The target was a bacterial dinitrogenase iron-molybdenum cofactor biosynthesis domain-containing protein.

Target sequence (residues cited without a prefix): MRIAFTSTGKSWDSIIDSRFGRTEYIVIFDEETKTLELVDNSAVKNEAHGAGTATAQKMYEVKPDVLITGNGPGETAATALKNLNMKIYVDAHNLTLEQAYESYRNGALKEI

Starting antibody Fv (heavy chain H: and light chain L:, each numbered sequentially): VH: DVQLQESGPSLVKPSQTLSLTCSVTGDSVTRNSWSWIRKFPGNRLEYMGYVLSLGILYYNPSLKSRISITRDTSKNQYYLDLNSVTTEDTATYYCANKGLDYWGQGTLVTVSA VL: DIVLTQSPATLSVTPGNSVSLSCRASQSVSKYLHWYQQKSHESPRLLIKYVSQSMSGIPSRFSGSGSGTDFTLSINSVETEDFGMYFCQQSFDEPHTFGGGTKLEIK

Folding the sequences together gives this model.
Amino acid sequence: MRIAFTSTGKSWDSIIDSRFGRTEYIVIFDEETKTLELVDNSAVKNEAHGAGTATAQKMYEVKPDVLITGNGPGETAATALKNLNMKIYVDAHNLTLEQAYESYRNGALKEI
Amino acid sequence: DVQLQESGPSLVKPSQTLSLTCSVTGDSVTRNSWSWIRKFPGNRLEYMGYVLSLGILYYNPSLKSRISITRDTSKNQYYLDLNSVTTEDTATYYCANKGLDYWGQGTLVTVSA
Amino acid sequence: DIVLTQSPATLSVTPGNSVSLSCRASQSVSKYLHWYQQKSHESPRLLIKYVSQSMSGIPSRFSGSGSGTDFTLSINSVETEDFGMYFCQQSFDEPHTFGGGTKLEIK
């Protein structure tokens, strides 16, 4: 499975970005290859409006199986994501990517 | 209260495998993430690699396929194997947690004919 | 690899005076910059994580600042126990890397 995190950095020690739409990075863990892939989403910081939709578009380009984030997508972004076959887990606030992944694997994160 | 202790040979010949043990007390080796760091003569530190609590490995590309990190839950230990060593692998080796807030004492390994 | 450049290499100071140690990253490391102290014959000790977050038990005379590529460790009123090596380390990207160190020594 390909597991996406909204992240403030590029590594397992990075902190989950609680914001879906304004996340600077999307980090993808491929469970089969055991590798991390970085998706630079930093251009959204220049968006006055529509950051959530732009980040949702990035999810369509990457097509992860799972998204782990803090607050989760707002209503507009969530609607934009409905056609992805992607599970969304929320409330990973203040966790490292490693801690968020462990919580996901242990069934401790809320699915929306 | 986590404590880490390195053990292994202090002298290894070129082309051999350097094998070190880290004994962990005060935590389970599978409930945390663990790393190996080395300090070369001249005070240069290198992050060698780590194993996550779920068993996911990371190895510094500078070590290529020479490095292996493994765990033994029954002994509460984790290990470093470094293959095909040269004199350039002479360093003080540290075990530490991945966040580097708990360190072992360090063990000097000299690679010499 | 992200290169961390520490300056000066050696810093001589009279106890009681204040000093600043510099760490410059070859690219932004965001807030993922940490400081370690290593005294002779000891293991490294984490002083400050995430630029400015002091670890438990670290004297208040130690403080960190900076962002992006330029970071500073400040020691107000240096004490004799503070002499030794200081390293910065980034955890923004893999491999995690260390600076070359600053030796703090008595003047």

All structures and effects on binding were computational predictions, and none was measured.

Trial 1 applied H:p.Leu52Gly/H:p.Lys98Tyr to the starting design, the initial reference. H:Leu52 in CDR-H2 had packed against target Trp12 and Glu98, while H:Lys98 in CDR-H3 had formed salt bridges with target Asp13 and Glu98. The pair was predicted to weaken binding greatly and was discarded. No reliable binding pose emerged. Loss of nonpolar bulk, positive charge or both may have been responsible.

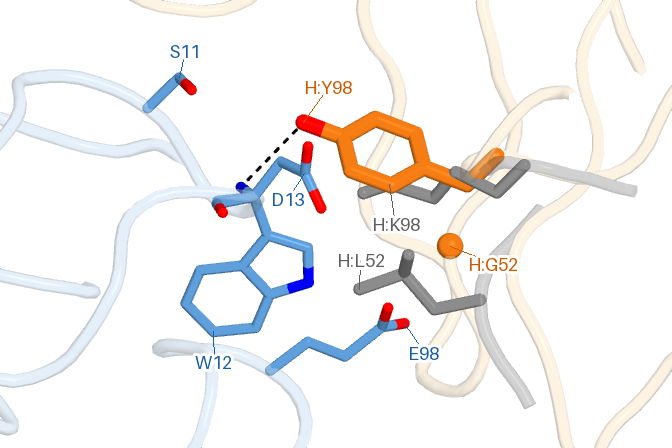
H:p.Leu52Gly/H:p.Lys98Tyr near target Ser11, Trp12, Asp13 and Glu98, with old side chains in gray, new ones in orange and target residues in blue. In every panel, a dashed line is a polar contact in that particular model; a bond that most other predictions lack is treated as absent in the text.

Trial 2 tested L:p.Ser91Phe in CDR-L3, where the serine's backbone had hydrogen-bonded to target Ser11. Predicted binding was essentially unchanged, and serine was retained. Phenylalanine kept that bond and added packing against Asp13, where an aromatic ring probably had little to gain.

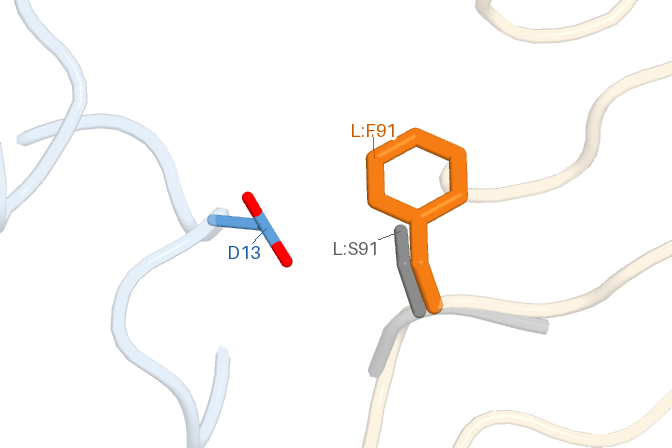
L:p.Ser91Phe beside target Asp13.

In trial 3, L:p.Phe92Gln replaced the neighbouring ring, which had rested on target Gly9, Lys10 and Tyr25 while its backbone bonded to that of Lys10. The mutation was predicted to weaken binding and was dropped. The backbone bond survived but the packing did not, suggesting that a flexible polar side chain covered this surface less well than phenylalanine.

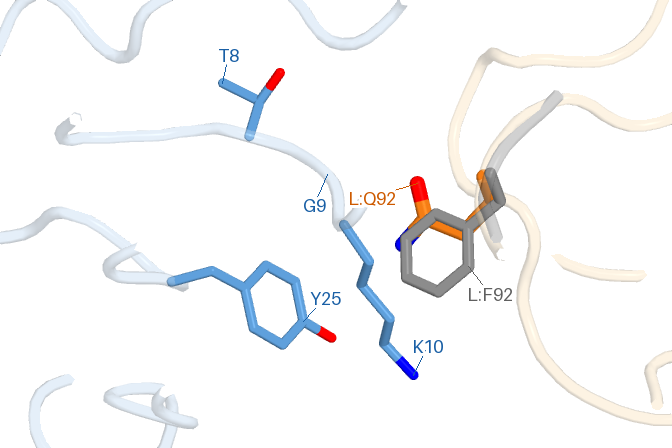
L:p.Phe92Gln with target Thr8, Gly9, Lys10 and Tyr25.

Trial 4 introduced H:p.Leu52Met/H:p.Ser53Arg in CDR-H2. The leucine had contacted target Trp12 and Glu98, and the serine had hydrogen-bonded to Glu102. Together the mutations were predicted to strengthen binding, and this design became the reference. Methionine kept the leucine's partners, while arginine lay against Glu102 and formed a salt bridge with it. Charge pairing on this acidic helix was a plausible cause, although neither mutation was tested alone.

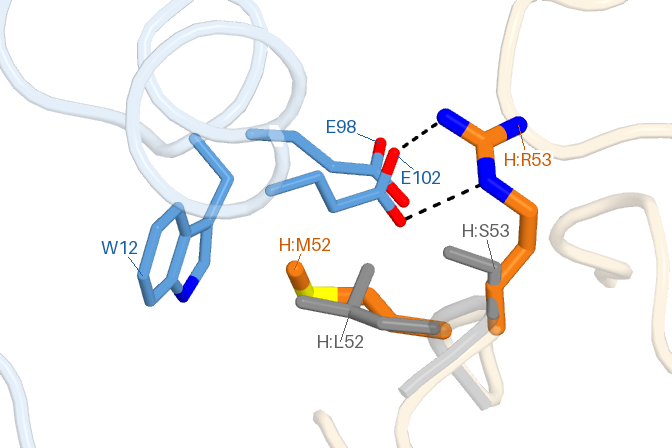
H:p.Leu52Met/H:p.Ser53Arg with target Trp12, Glu98 and Glu102.

Trial 5 examined H:p.Asn32Gly at a CDR-H1 position with no persistent target contact. It made no appreciable difference to predicted binding and was not kept. Glycine also stayed clear of the target, consistent with a position outside the interface.

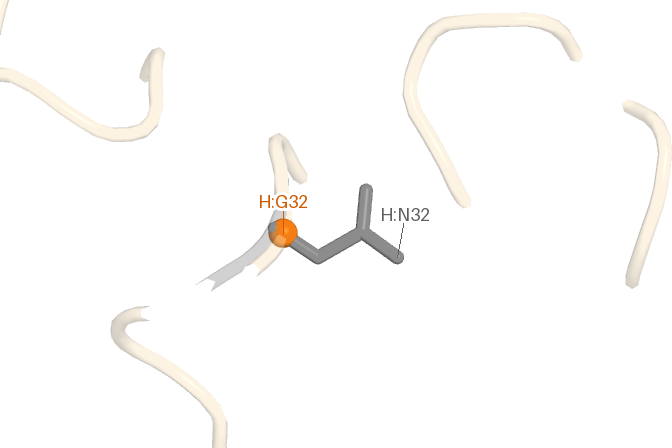
H:p.Asn32Gly, with no target residue near enough to be drawn.

H:p.Arg53Tyr/L:p.Lys31Arg followed in trial 6. H:Arg53 had been paired with target Glu102, whereas L:Lys31 in CDR-L1 had only grazed Ile15. Binding was predicted to weaken, so the reference stood. The tyrosine packed against Glu98 and Glu102 without a salt bridge, and the new arginine merely brushed Thr8 and Ile15. The lost charge pair seemed the likelier cause, though the light-chain mutation could have contributed.

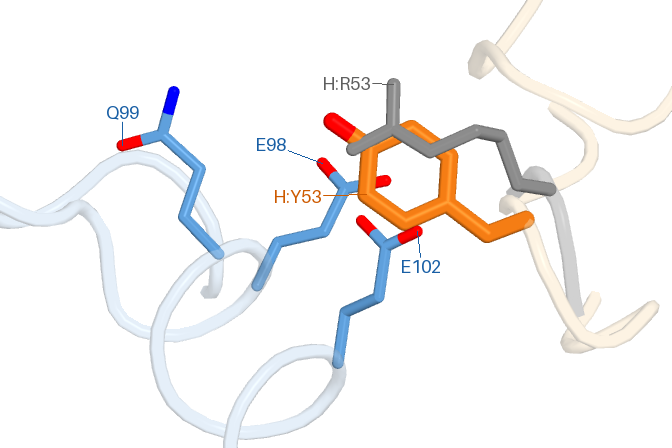
H:p.Arg53Tyr with target Glu98, Gln99 and Glu102.

Trial 7 combined H:p.Ile56Ser/L:p.Phe92Ile. H:Ile56 in CDR-H2 had packed on target Phe29 and Tyr101, and L:Phe92 on Gly9, Lys10 and Tyr25. The combination was predicted to weaken binding severely and was rejected. The complex could not be modelled with confidence. Shrinking hydrophobic side chains at two separate patches probably removed too much packing, but their shares could not be separated.

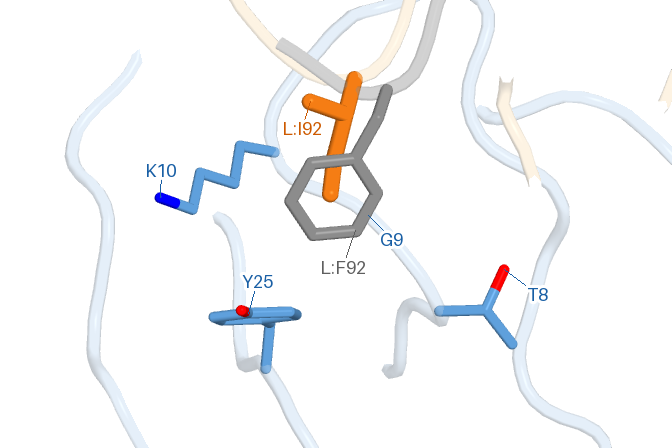
L:p.Phe92Ile with target Thr8, Gly9, Lys10 and Tyr25.

In trial 8, H:p.Ser33Arg replaced a CDR-H1 serine that had hydrogen-bonded to target Glu98. Weaker binding was predicted, and the serine stayed. Arginine formed salt bridges with Asp13 and Glu98, but H:Lys98 lost its own bridge to Asp13. The added cation apparently competed for carboxylates that already had a partner.

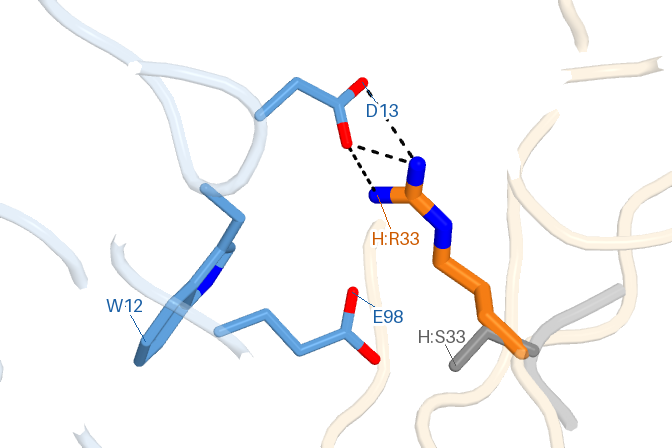
H:p.Ser33Arg with target Trp12, Asp13 and Glu98.

Trial 9 tested L:p.Tyr32Leu in CDR-L1. The tyrosine had packed against target Thr8, Ser14 and Ile15, with hydrogen bonds to Thr8 and the Ile15 backbone. Predicted binding stayed about level, and the mutation was not adopted. Leucine still touched Thr8 and Ser14 but lost the hydrogen bonds. New contacts elsewhere may have compensated: L:Tyr50 packed on Ile15, H:Lys98 packed on Asp13, and L:Phe92 gained a backbone-to-backbone bond with Ser11.

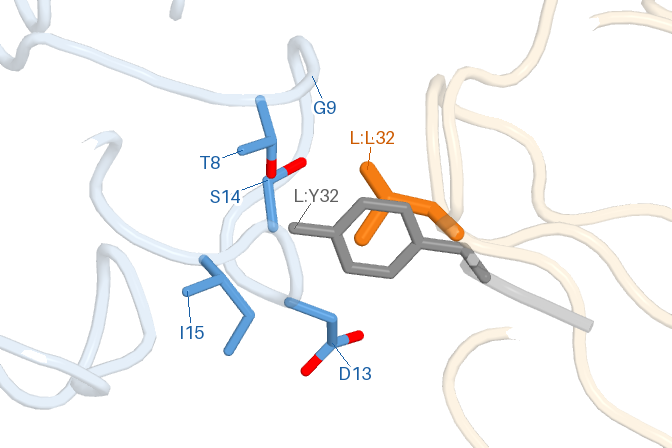
L:p.Tyr32Leu with target Thr8, Gly9, Asp13, Ser14 and Ile15.

Trial 10 paired H:p.Tyr50Glu/L:p.Ser91Thr. In the reference, H:Tyr50 in CDR-H2 had only skimmed target Trp12, and L:Ser91 had lightly touched Ser11 and Asp13. This variant was predicted to weaken binding sharply and was set aside. The glutamate lay close to Asp13 and Glu98, making charge repulsion the likely cause, although it was not isolated. A backbone hydrogen bond from the threonine to Ser11, and new contacts from L:Tyr32 to Gly9 and L:His96 to Ser11, did not offset the loss.

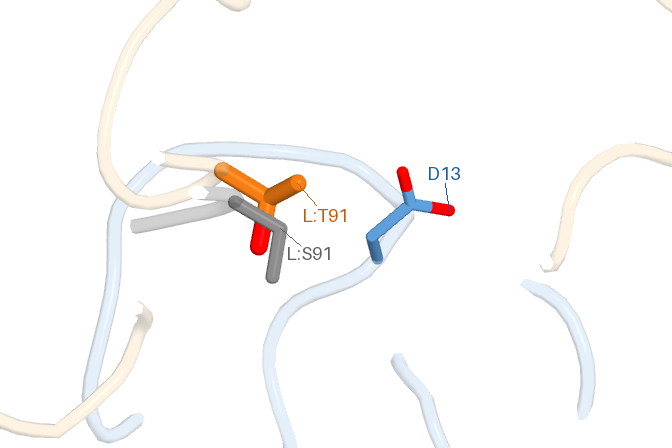
L:p.Ser91Thr beside target Asp13.

In trial 11, L:p.Phe92Trp/L:p.His96Tyr enlarged two CDR-L3 rings. The phenylalanine had covered target Gly9, Lys10 and Tyr25 and bonded to the Lys10 backbone, while the histidine had packed against and hydrogen-bonded to Asp13. The pair was predicted to weaken binding and was not carried forward. Tryptophan kept the packing but lost the backbone bond, and tyrosine packed and hydrogen-bonded with both Ser11 and Asp13. The extra bulk may have disturbed the fit between the binder and target loops.

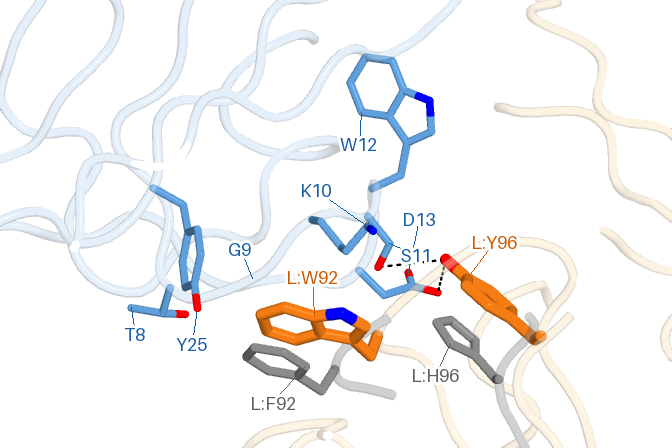
L:p.Phe92Trp/L:p.His96Tyr with target Thr8, Gly9, Lys10, Ser11, Trp12, Asp13 and Tyr25.

Trial 12 introduced H:p.Leu54Tyr/L:p.Pro95His. H:Leu54 in CDR-H2 had rested on target Tyr101, Glu102 and Arg105, while L:Pro95 in CDR-L3 had made no lasting contact. Binding was predicted to strengthen, and the variant became the reference. Tyrosine preserved the packing, hydrogen-bonded to Glu102 and reached Lys34 through a backbone hydrogen bond. The histidine made no steady contact, but adjacent L:Glu94 now bonded to the Trp12 backbone and packed on Leu36, perhaps because replacing proline freed the loop. Either mutation could have supplied the gain.

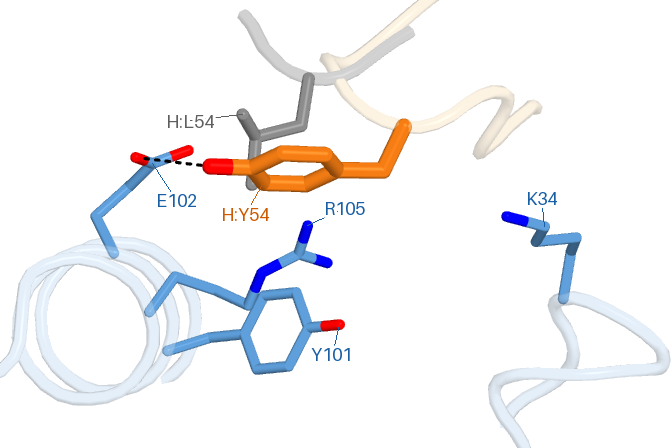
H:p.Leu54Tyr with target Lys34, Tyr101, Glu102 and Arg105.

Trial 13 tested H:p.Tyr54Val/H:p.Leu57Ile, changing the tyrosine that had engaged target Lys34, Tyr101, Glu102 and Arg105, along with a CDR-H2 leucine that had no stable contact. The mutations were predicted to weaken binding and were discarded. Valine only brushed Tyr101 and Glu102 and lacked the backbone bond to Lys34, while isoleucine remained away from the target. Both new residues are β-branched, and either may have disfavored the loop shape needed for that bond.

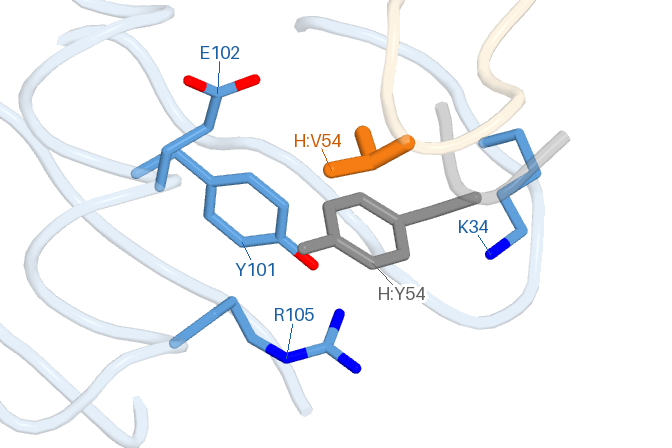
H:p.Tyr54Val with target Lys34, Tyr101, Glu102 and Arg105.

In trial 14, L:p.Tyr32His altered the tyrosine that had packed on target Thr8, Ser14 and Ile15 and hydrogen-bonded to Thr8 and the Ile15 backbone. This mutation was predicted to strengthen binding and entered the reference. Histidine kept those hydrogen bonds and the packing on Thr8 and Ser14. L:Tyr50 in CDR-L2 now packed on Ile15 and bonded to the Asp13 backbone, and L:Phe92 gained a backbone bond with Ser11. The smaller ring probably let its neighbours approach, as leucine had, without giving up the polar contacts.

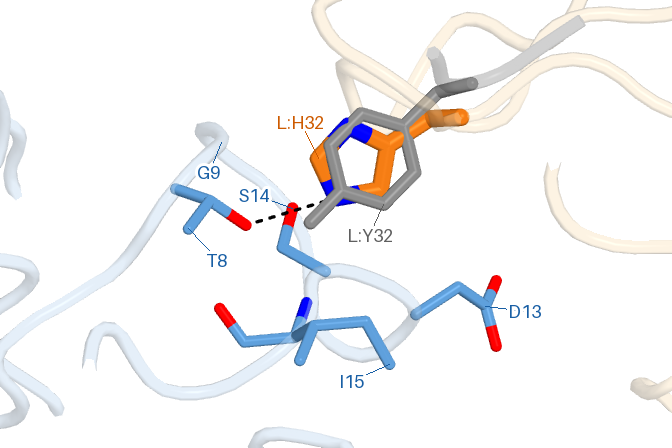
L:p.Tyr32His with target Thr8, Gly9, Asp13, Ser14 and Ile15.

Trial 15 applied H:p.Met52Val/H:p.Lys98Asn. The methionine had packed against target Trp12 and Glu98, and the lysine had bridged Asp13 and Glu98. Much weaker binding was predicted, and the reference was unchanged. Valine reached only Trp12, and asparagine offered a neutral hydrogen bond to Asp13. H:Tyr54 also lost contact with Arg105, and L:Glu94 lost its bond to Trp12. As in trial 1, shortening one residue while neutralizing the other probably left the acidic patch poorly matched.

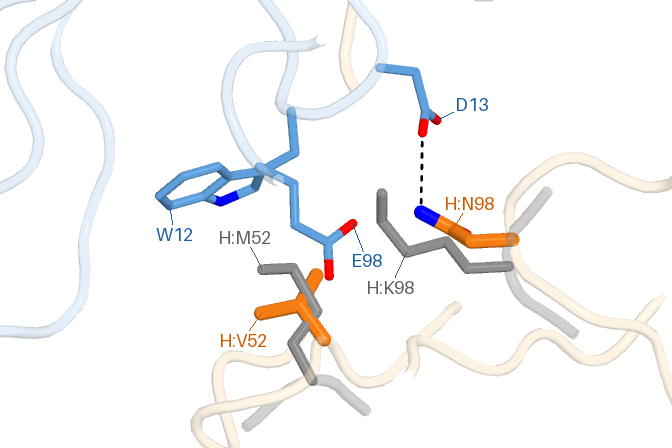
H:p.Met52Val/H:p.Lys98Asn with target Trp12, Asp13 and Glu98.

In trial 16, H:p.Tyr54Gly removed the side chain that had lain on target Tyr101, Glu102 and Arg105, at a position whose backbone bonded to Lys34. Predicted binding was about the same, and tyrosine was retained. Glycine kept only the Lys34 bond, while H:Ile56 exchanged packing on Trp12 for packing on Lys34. The ring therefore appeared dispensable. The backbone bond, present with tyrosine and glycine but absent with leucine and valine, may have mattered more.

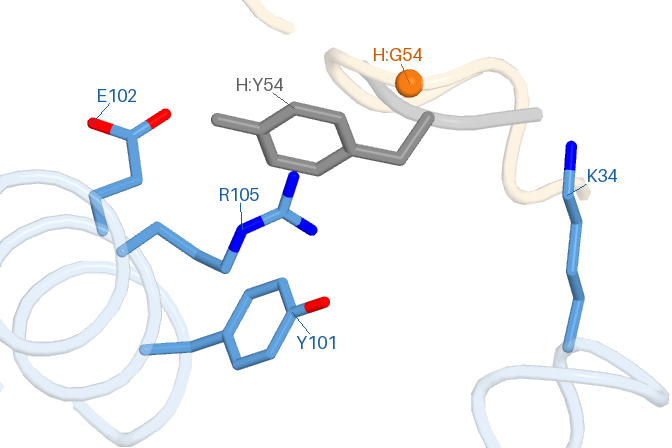
H:p.Tyr54Gly with target Lys34, Tyr101, Glu102 and Arg105.

Trial 17 combined L:p.His32Arg/L:p.Glu94Val. The histidine had engaged target Thr8, Ser14 and the Ile15 backbone. The glutamate had packed on Ser11 and Leu36 and bonded to the Trp12 backbone, despite lying near the like-charged Asp13. The pair was predicted to weaken binding markedly and was rejected. No dependable pose was obtained, so contacts could not explain the result. Arginine may have been too long for its site, and valine's side chain could not accept a hydrogen bond.

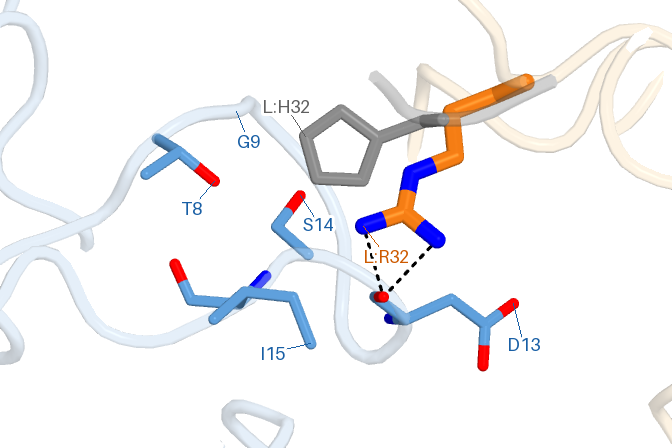
L:p.His32Arg with target Thr8, Gly9, Asp13, Ser14 and Ile15.

The best design was the reference established in trial 14, carrying H:p.Leu52Met/H:p.Ser53Arg/H:p.Leu54Tyr/L:p.Tyr32His/L:p.Pro95His. It had a confidently modelled interface and was predicted to bind far more strongly than the starting design.

Final sequences: VH: DVQLQESGPSLVKPSQTLSLTCSVTGDSVTRNSWSWIRKFPGNRLEYMGYVMRYGILYYNPSLKSRISITRDTSKNQYYLDLNSVTTEDTATYYCANKGLDYWGQGTLVTVSA VL: DIVLTQSPATLSVTPGNSVSLSCRASQSVSKHLHWYQQKSHESPRLLIKYVSQSMSGIPSRFSGSGSGTDFTLSINSVETEDFGMYFCQQSFDEHHTFGGGTKLEIK

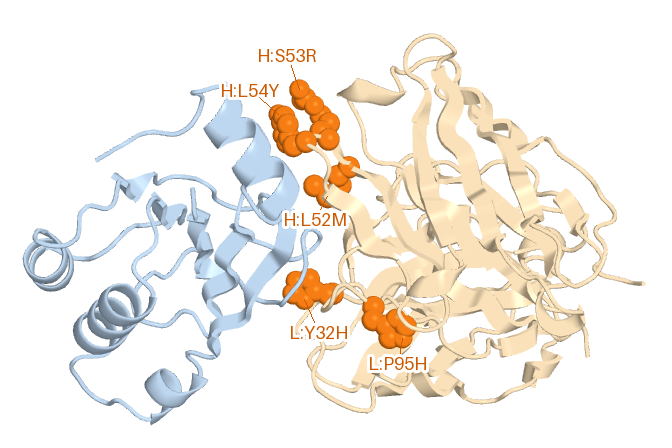
The whole final complex, with the target in pale blue, the binder in pale orange and side chains that differ from the start as orange spheres.

On the heavy chain, the predictions favored cations matched to the target's acidic residues: H:Lys98 for Asp13 and Glu98, and H:Arg53 for Glu102, with a small hydrogen-bonding serine at H:33. They also favored hydrophobic side chains at H:52 and H:56, long enough to cover Trp12 and Phe29. At H:54, tyrosine and glycine served about equally, both allowing a backbone bond to Lys34.

On the light chain, the predictions favored a close fit to the target loop from Thr8 to Ile15. This involved a compact polar ring at L:32, phenylalanine at L:92 over Gly9, Lys10 and Tyr25, and hydrogen bonds from L:Tyr50, L:Glu94 and L:His96. The changes to avoid were a competing cation at H:33 and glutamine at L:92. Evidence from paired mutations also argued against an acid at H:50, loss of charge at H:53 or H:98, shorter side chains at H:52 or H:56, and larger rings at L:92 and L:96.